Mutating a nanobody against the flagellar biosynthesis repressor FlbT

Target, FlbT from Alphaproteobacteria: MQIHLKRGEKIYLNGAVVRVDRRTSLEFLNDVDFLLENHVIQAEEANTPLKQLYFVVQTMLIDPANSGITLELFKHLLCRTSDALDSRELLTALEGASRKVSEGRYFDALRLLRGAFGLEKQLMEARGANEGMAS

Starting nanobody, numbered sequentially along the chain: QVQLVESGGGLVQPGGSLRLSCAASGFHLVFHFMIWVRQAPGKGPEWIAYIFIGGSSNRDDSTKGRFTISRDNAKNTLYLQMTSLKPEDTALYYCARLPSSPDSEDYRGPGTQVTVSS

The predicted pose of the binder on its target:
């Protein structure tokens, strides 16, 4: 996998924070867990169930030393969110993200959750969304 | 400078109640995920309660409804109300802010000891 970083851009890798001082390309020769700075959400942005799950998984990447506590919080939030949803597509994304988290594949879990943000927004705004993301 | 300071722990008999406080400085609690965590001797840390961003308070069922988290935004203080305390609740209790940036400083307080004993 090849990653392109702009000058001053950060990547979060295995508990390290790396900033490049010039345009750089990195090639990962094996599967690695990482987070690009532009994929980080801030705490005040986590105002929907899926974004709260995203923030918790993001925390596992950012602070791996405390991932045990954060994993238990993720399991709780996942259960509450899943119980409140009847969208098959969202439930499939949550199941996929849960599987990736259990495998320690946190970047892949984040990608699955991010891919579902649009549908979550649609359901919250549309007639079918009146049952809501109230979870 | 981010700082979290817990208080309100102590020795209490089984069935008793305590209210823990976590005073925050250097940031506003309302904009963050805040949790209470406990750690008993020889055990890993266990999360107890969390509060959602934007002011809603919620509690976890891990304590079977005996513990309630709350927040006073004017005092920038987080609370944990504990009731029906049992000896297995004996632990160091601390509040923590979930980090949103990897270069952020450590975000737990030093904790307050709760000891439940006859």
């Amino acid at each position: 996998m090849q990653i392109h970083l702009k000058r001053g851009e950060k990547i979060y890798l295995n508990g390290a924070v790396v900033r490049v001082d010039r345009r750089t390309s990195l090639e990962f020769l094996n599967d690695v867990d990482f987070l690009l700075e532009n994929h980080v959400i801030q705490a005040e942005e986590a105002n929907t169930p899926l974004k709260q799950l995203y923030f918790v998984v993001q925390t596992m990447l950012i602070d791996p030393a405390n991932s045990g506590i954060t994993l238990e919080l993720f399991k709780h939030l996942l259960c509450r969110t899943s119980d409140a949803l009847d969208s098959r597509e969202l439930l499939t994304a949550l199941e996929g993200a849960s599987r990736k988290v259990s495998e320690g594949r946190y970047f892949d879990a984040l990608r699955l959750l991010r891919g579902a943000f649009g549908l979550e927004k649609q359901l919250m705004e549309a007639r079918g969304a009146n049952e809501g993301m109230a979870s | 400078q981010v700082q979290l300071v817990e208080s309100g722990g102590g020795l209490v008999q089984p069935g008793g109640s305590l209210r823990l406080s976590c005073a925050a400085s250097g940031f506003h609690l309302v904009f963050h995920f805040m949790i209470w965590v406990r750690q008993a001797p020889g055990k890993g840390p266990e999360w107890i309660a969390y509060i959602f961003i934007g002011g809603s308070s919620n509690r976890d069922d891990s304590t079977k409804g005996r513990f309630t988290i709350s927040r006073d935004n004017a005092k920038n203080t987080l609370y944990l109300q504990m009731t029906s305390l049992k000896p297995e609740d004996t632990a160091l209790y601390y509040c923590a802010r979930l980090p949103s940036s990897p270069d952020s400083e450590d975000y737990r307080g030093p904790g307050t000891q709760v000891t439940v004993s006859s």

All structures and binding outcomes here are computed predictions, and none has been measured.

1. The S101Y mutant is predicted to bind FlbT about as well as the starting nanobody, our first template. The mutation swaps a small CDR3 serine for an aromatic ring, but neither version settles into a reliable pose, so there are no contacts to interpret.

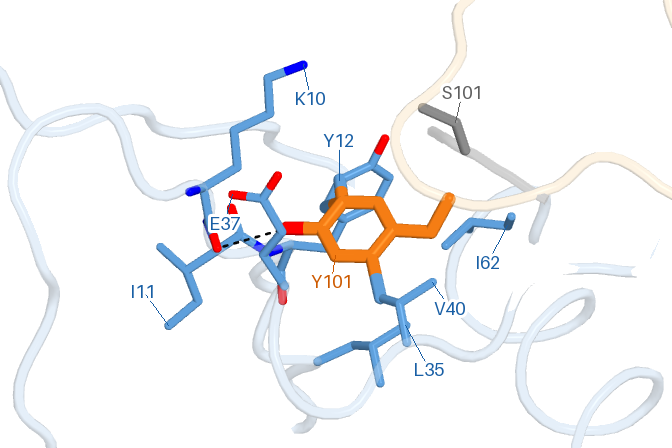
S101Y, with the old side chain in gray, the new one in orange and target residues, including Y12, V40 and I62, in blue. The close-ups each come from a single predicted structure, whose polar contacts are dashed; some don't hold up in repeat predictions, and the text doesn't count them.

2. Following S101N, the nanobody is expected to bind about as tightly as the template. An amide at this CDR3 position leaves the docking uncertain too, and the serine stays.

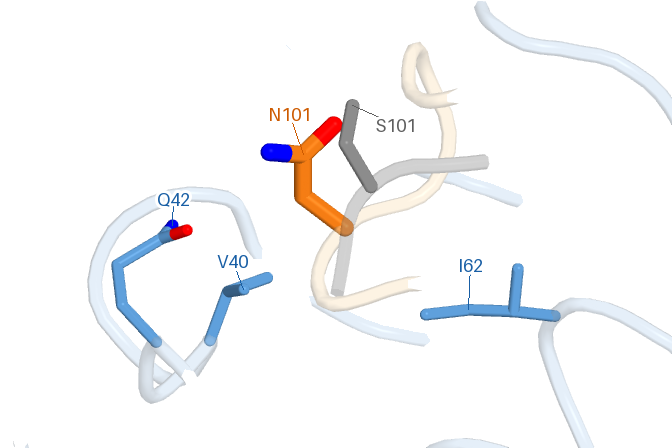
S101N beside target V40, Q42 and I62.

3. The binder is changed by Y50R, and predicted binding suffers. A CDR2 aromatic gives way to a long, positively charged side chain, but without a trustworthy pose I cannot assign a cause. We keep the tyrosine.

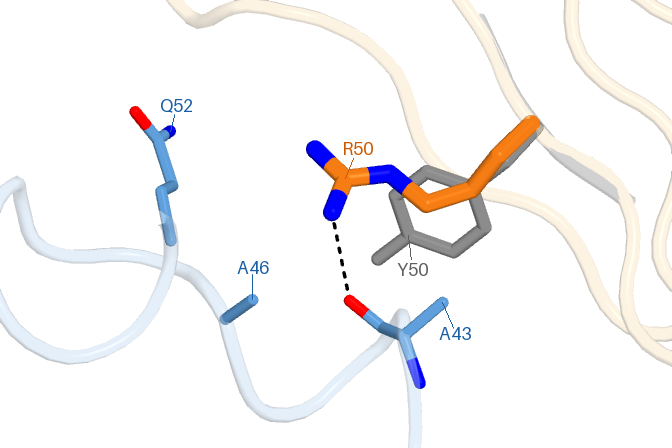
Y50R near target A43, A46 and Q52, with the old binder superposed on the new pose.

4. In this model, D106P appears to leave the nanobody better at binding. A defined pose emerges, with the CDR3 proline resting against target D63. Removing a negative charge near that carboxylate plausibly helps, as might a stiffer loop. This mutant becomes the template.

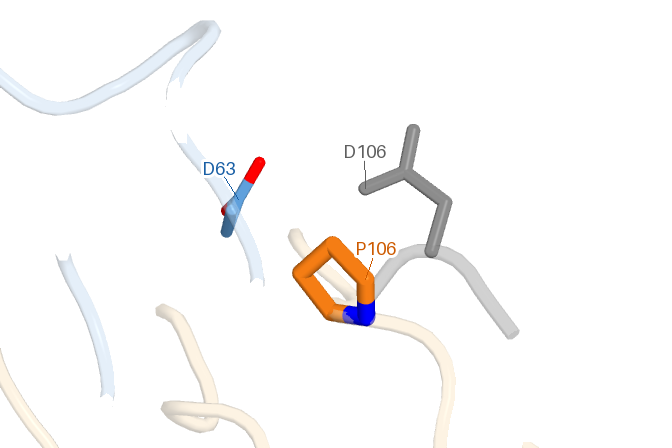
D106P beside target D63.

5. P99K leaves predicted affinity about where it is. The CDR3 proline lies against target T59 and I62. Lysine keeps I62, reaches D63 and makes a backbone hydrogen bond to T59. Elsewhere, binder N58 and S100 gain hydrogen bonds to target H76 and Q58, respectively, while binder P106 loses its contact. The gains and losses may cancel, and the template stands.

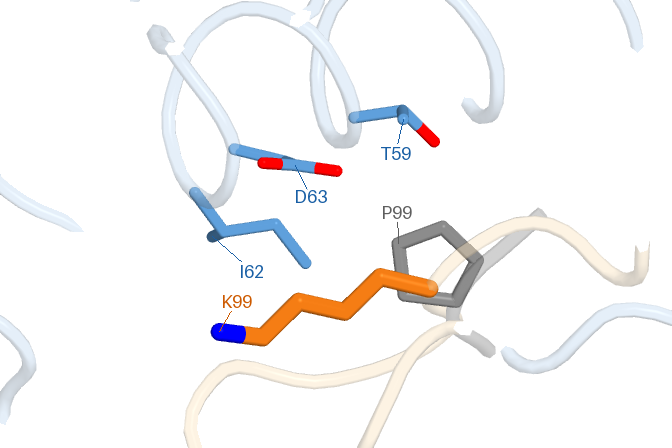
P99K with target T59, I62 and D63.

6. Against FlbT, the P106L mutant is modelled as about as good a binder as the template. Leucine trades proline's packing against target D63 for a backbone hydrogen bond to it and touches target N66, while binder Y50 and P102 lose contact with target H76 and I62. Proline stays, though the tie suggests that shedding the aspartate matters more than rigidity.

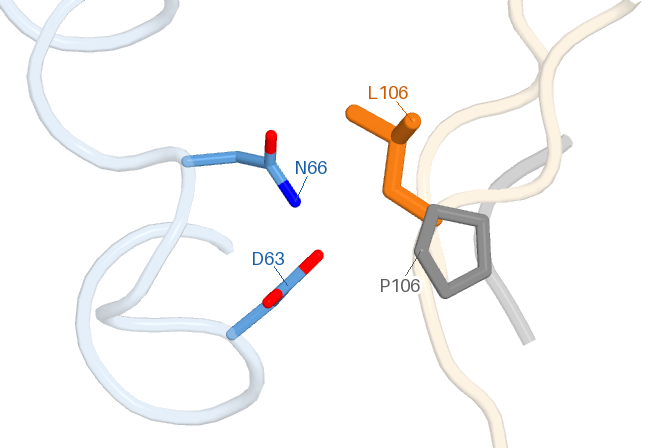
P106L with target D63 and N66.

7. Following F52D, the binder is expected to hold FlbT less tightly. The CDR2 phenylalanine sits against the helical target residues Q52 and L77, and with aspartate the pose becomes unreliable. A short carboxylate is probably a poor substitute for a ring beside leucine, and the mutation is dropped.

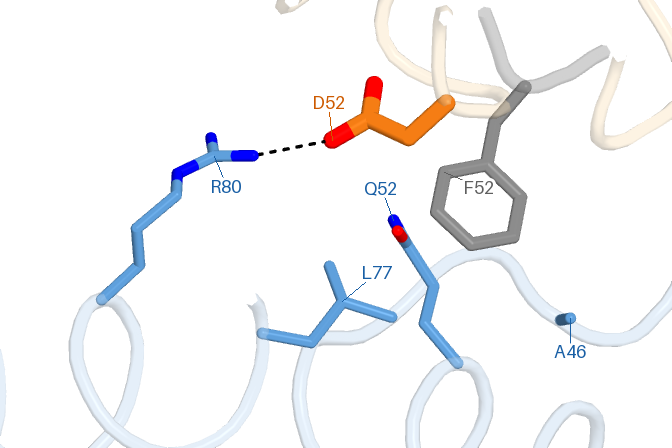
F52D among target A46, Q52, L77 and R80.

8. The binder is changed by P102N, with no net effect on computed binding. This CDR3 proline touches target Y12, V40 and I62, whereas asparagine finds no consistent partner. The contacts do not explain why that loss is tolerated. The template is unchanged.

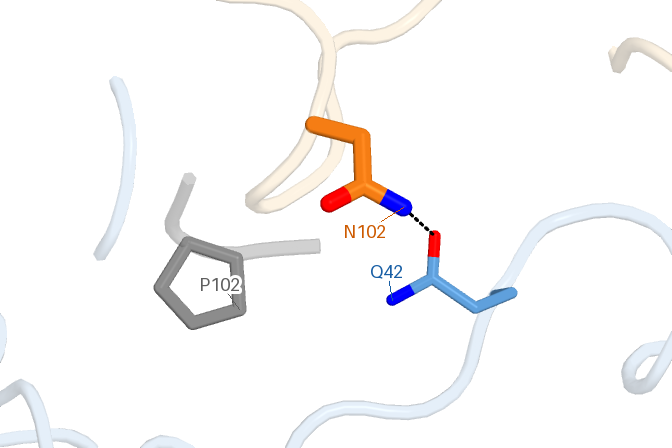
P102N near target Q42, with the old binder superposed on the new pose.

9. In this model, F52H appears to make a far better binder. Histidine gives up target L77 but stays against Q52, packs with A43 and hydrogen-bonds to the A43 backbone. Binder N58 gains a hydrogen bond to target Q52, and binder D60 gains one to target H76 plus a salt bridge to R80, although some CDR2 packing is lost. I infer that this site suits a ring that can also hydrogen-bond, a combination neither phenylalanine nor aspartate offers. F52H is carried forward.

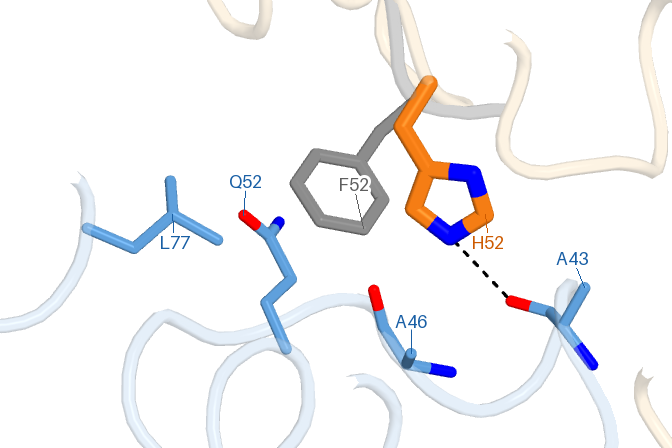
F52H among target A43, A46, Q52 and L77.

10. S101W improves predicted affinity. Serine only grazes target I62, while tryptophan spreads across target Y12 and V17 on the strands and the neighbouring L35, L36, E37 and V40. The broad indole seems well matched to this largely hydrophobic patch. Elsewhere, binder W47 gains a backbone hydrogen bond to target E72, while the binder's N58 hydrogen bond and P106 contact disappear. The mutation joins the template.

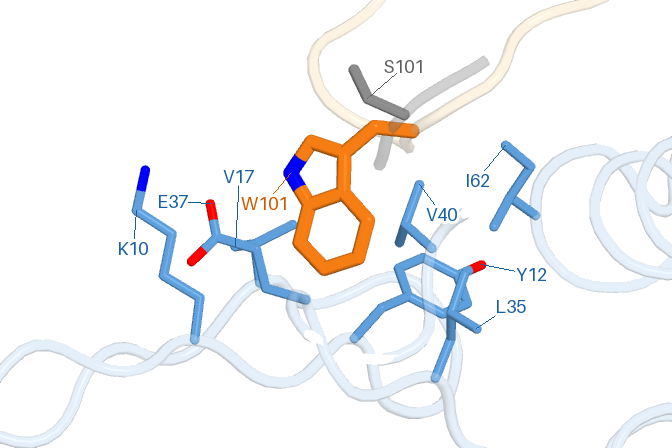
S101W with target residues including Y12, V17, L35 and V40.

11. The W101Y mutant is predicted to be a worse binder than the template. Of the target patch under the tryptophan, tyrosine retains only V40, and binder W47 and L98 lose their respective hydrogen bond to target E72 and packing with T59. Tyrosine also brings no gain in the starting nanobody, so the indole's size and shape probably count for more than aromaticity alone. Tryptophan stays.

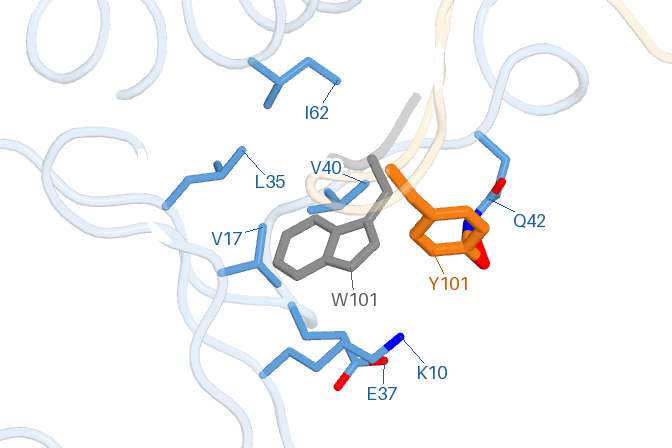
W101Y with target residues including V17, L35, E37 and V40.

12. Following P99S, the nanobody is expected to bind far less tightly. Serine preserves the backbone hydrogen bond to target T59 and the I62 contact, and even adds a hydrogen bond to D63. However, binder residues 98 and 99 both stop packing against T59, and binder H52 and S100 lose hydrogen bonds to target Q52 and Q42. Proline, which we keep, may brace CDR3 in this template, although lysine's earlier tie argues against a strict requirement for it.

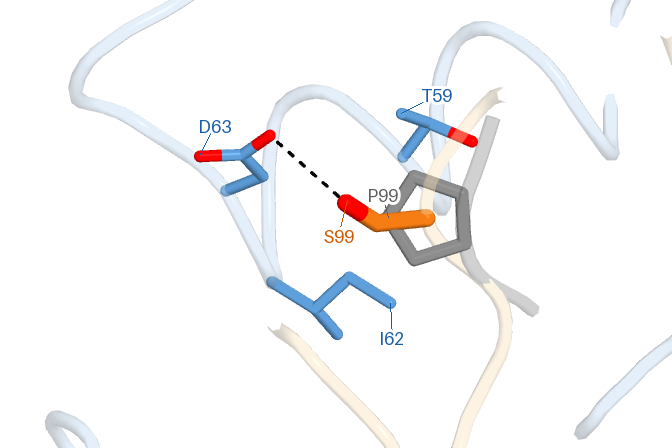
P99S with target T59, I62 and D63.

13. The binder is changed by P102D, and the predicted result is a large loss of binding. Proline now lies against target Y12, V17 and I62, and aspartate leaves no dependable pose. Given the earlier tolerance of asparagine, charge on this hydrophobic surface is a likely culprit, though the template has also changed since then. The proline is retained.

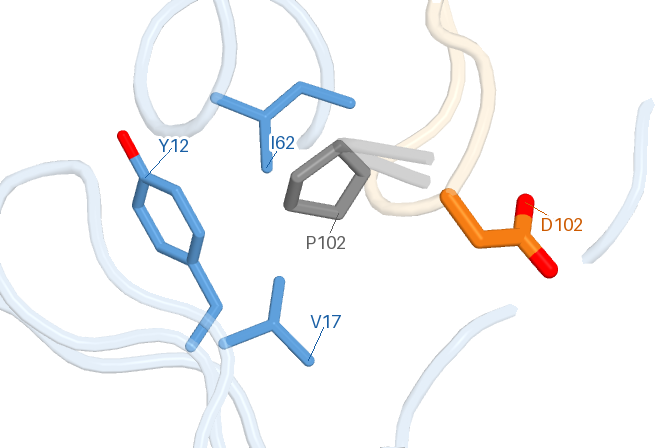
P102D superposed on the template's pose, with target Y12, V17 and I62.

14. In this model, F33P appears to leave the nanobody far worse at binding. The CDR1 phenylalanine contacts F55 and L73 on the target's helices. Proline keeps F55 and picks up A43 but loses L73, and binder H52, L98 and P102 each lose an interaction. Its shorter reach or its backbone constraint could be responsible. The template stands.

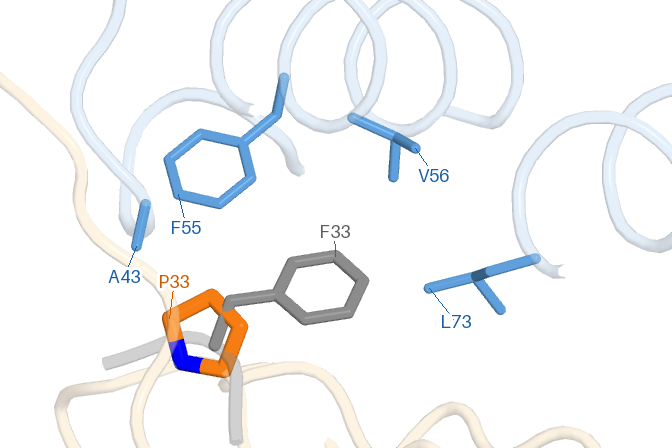
F33P among target A43, F55, V56 and L73.

15. I53N raises the computed affinity for FlbT. The CDR2 isoleucine touches target A43 and E44, and asparagine keeps only E44. Meanwhile binder S57 gains a hydrogen bond to target R80 and binder R59 a salt bridge to target E72, as binder W47 and D60 lose hydrogen bonds to E72 and H76. A polar amide may suit the acidic neighbour, or the benefit may come from this rearrangement. The mutant becomes the template.

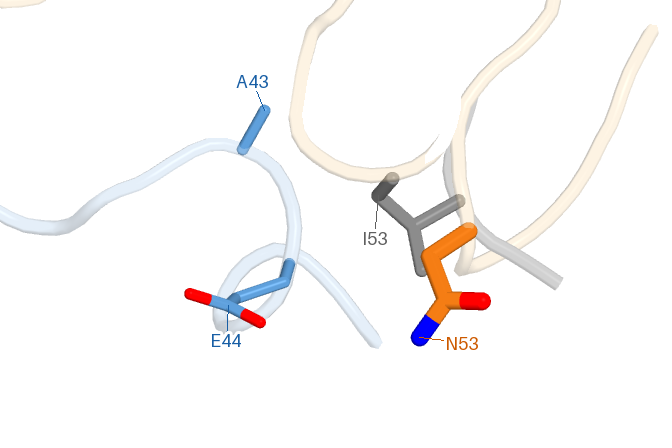
I53N beside target A43 and E44.

16. Against FlbT, the F33G mutant is modelled as a far worse binder than the template. Glycine removes the ring that spans target F55, V56 and L73, and no convincing pose remains. Together with the proline result, this suggests that hydrophobic bulk here anchors the interface. Phenylalanine stays.

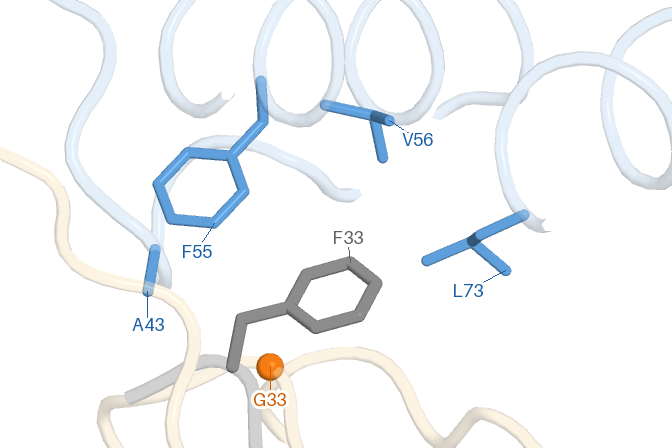
F33G among target A43, F55, V56 and L73.

The best design, F52H+I53N+S101W+D106P, has a confidently modelled interface and is predicted to bind far better than the start: QVQLVESGGGLVQPGGSLRLSCAASGFHLVFHFMIWVRQAPGKGPEWIAYIHNGGSSNRDDSTKGRFTISRDNAKNTLYLQMTSLKPEDTALYYCARLPSWPDSEPYRGPGTQVTVSS

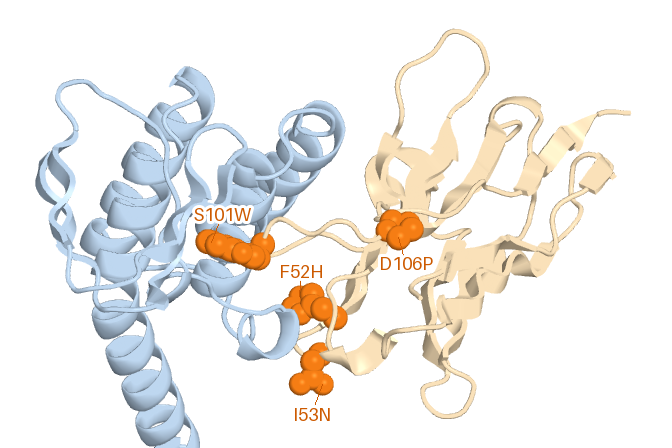
The final complex, with FlbT in pale blue, the nanobody in pale orange and the side chains of F52H+I53N+S101W+D106P as orange spheres.

The predictions favor a binder that covers two hydrophobic areas of FlbT. On the helices, target F55, V56 and L73 take the large ring of binder F33, with binder W47, Y50 and L98 packing alongside. Around target Y12 and V17, they favor tryptophan at binder position 101, with prolines at 99 and 102 lying against target I62.

Polar groups are favored around this core: a hydrogen-bonding ring at binder 52 beside target Q52, an amide at binder 53 beside target E44, and binder S57 and R59 paired with target R80 and E72. Binder position 106 does better uncharged, as either proline or leucine.

The changes to avoid in the binder are aspartate at 52, 102 or 106, arginine at 50, serine at 99, and smaller side chains at 33 or 101. An added hydrogen bond does not by itself promise better predicted binding, particularly when existing packing is lost along the way.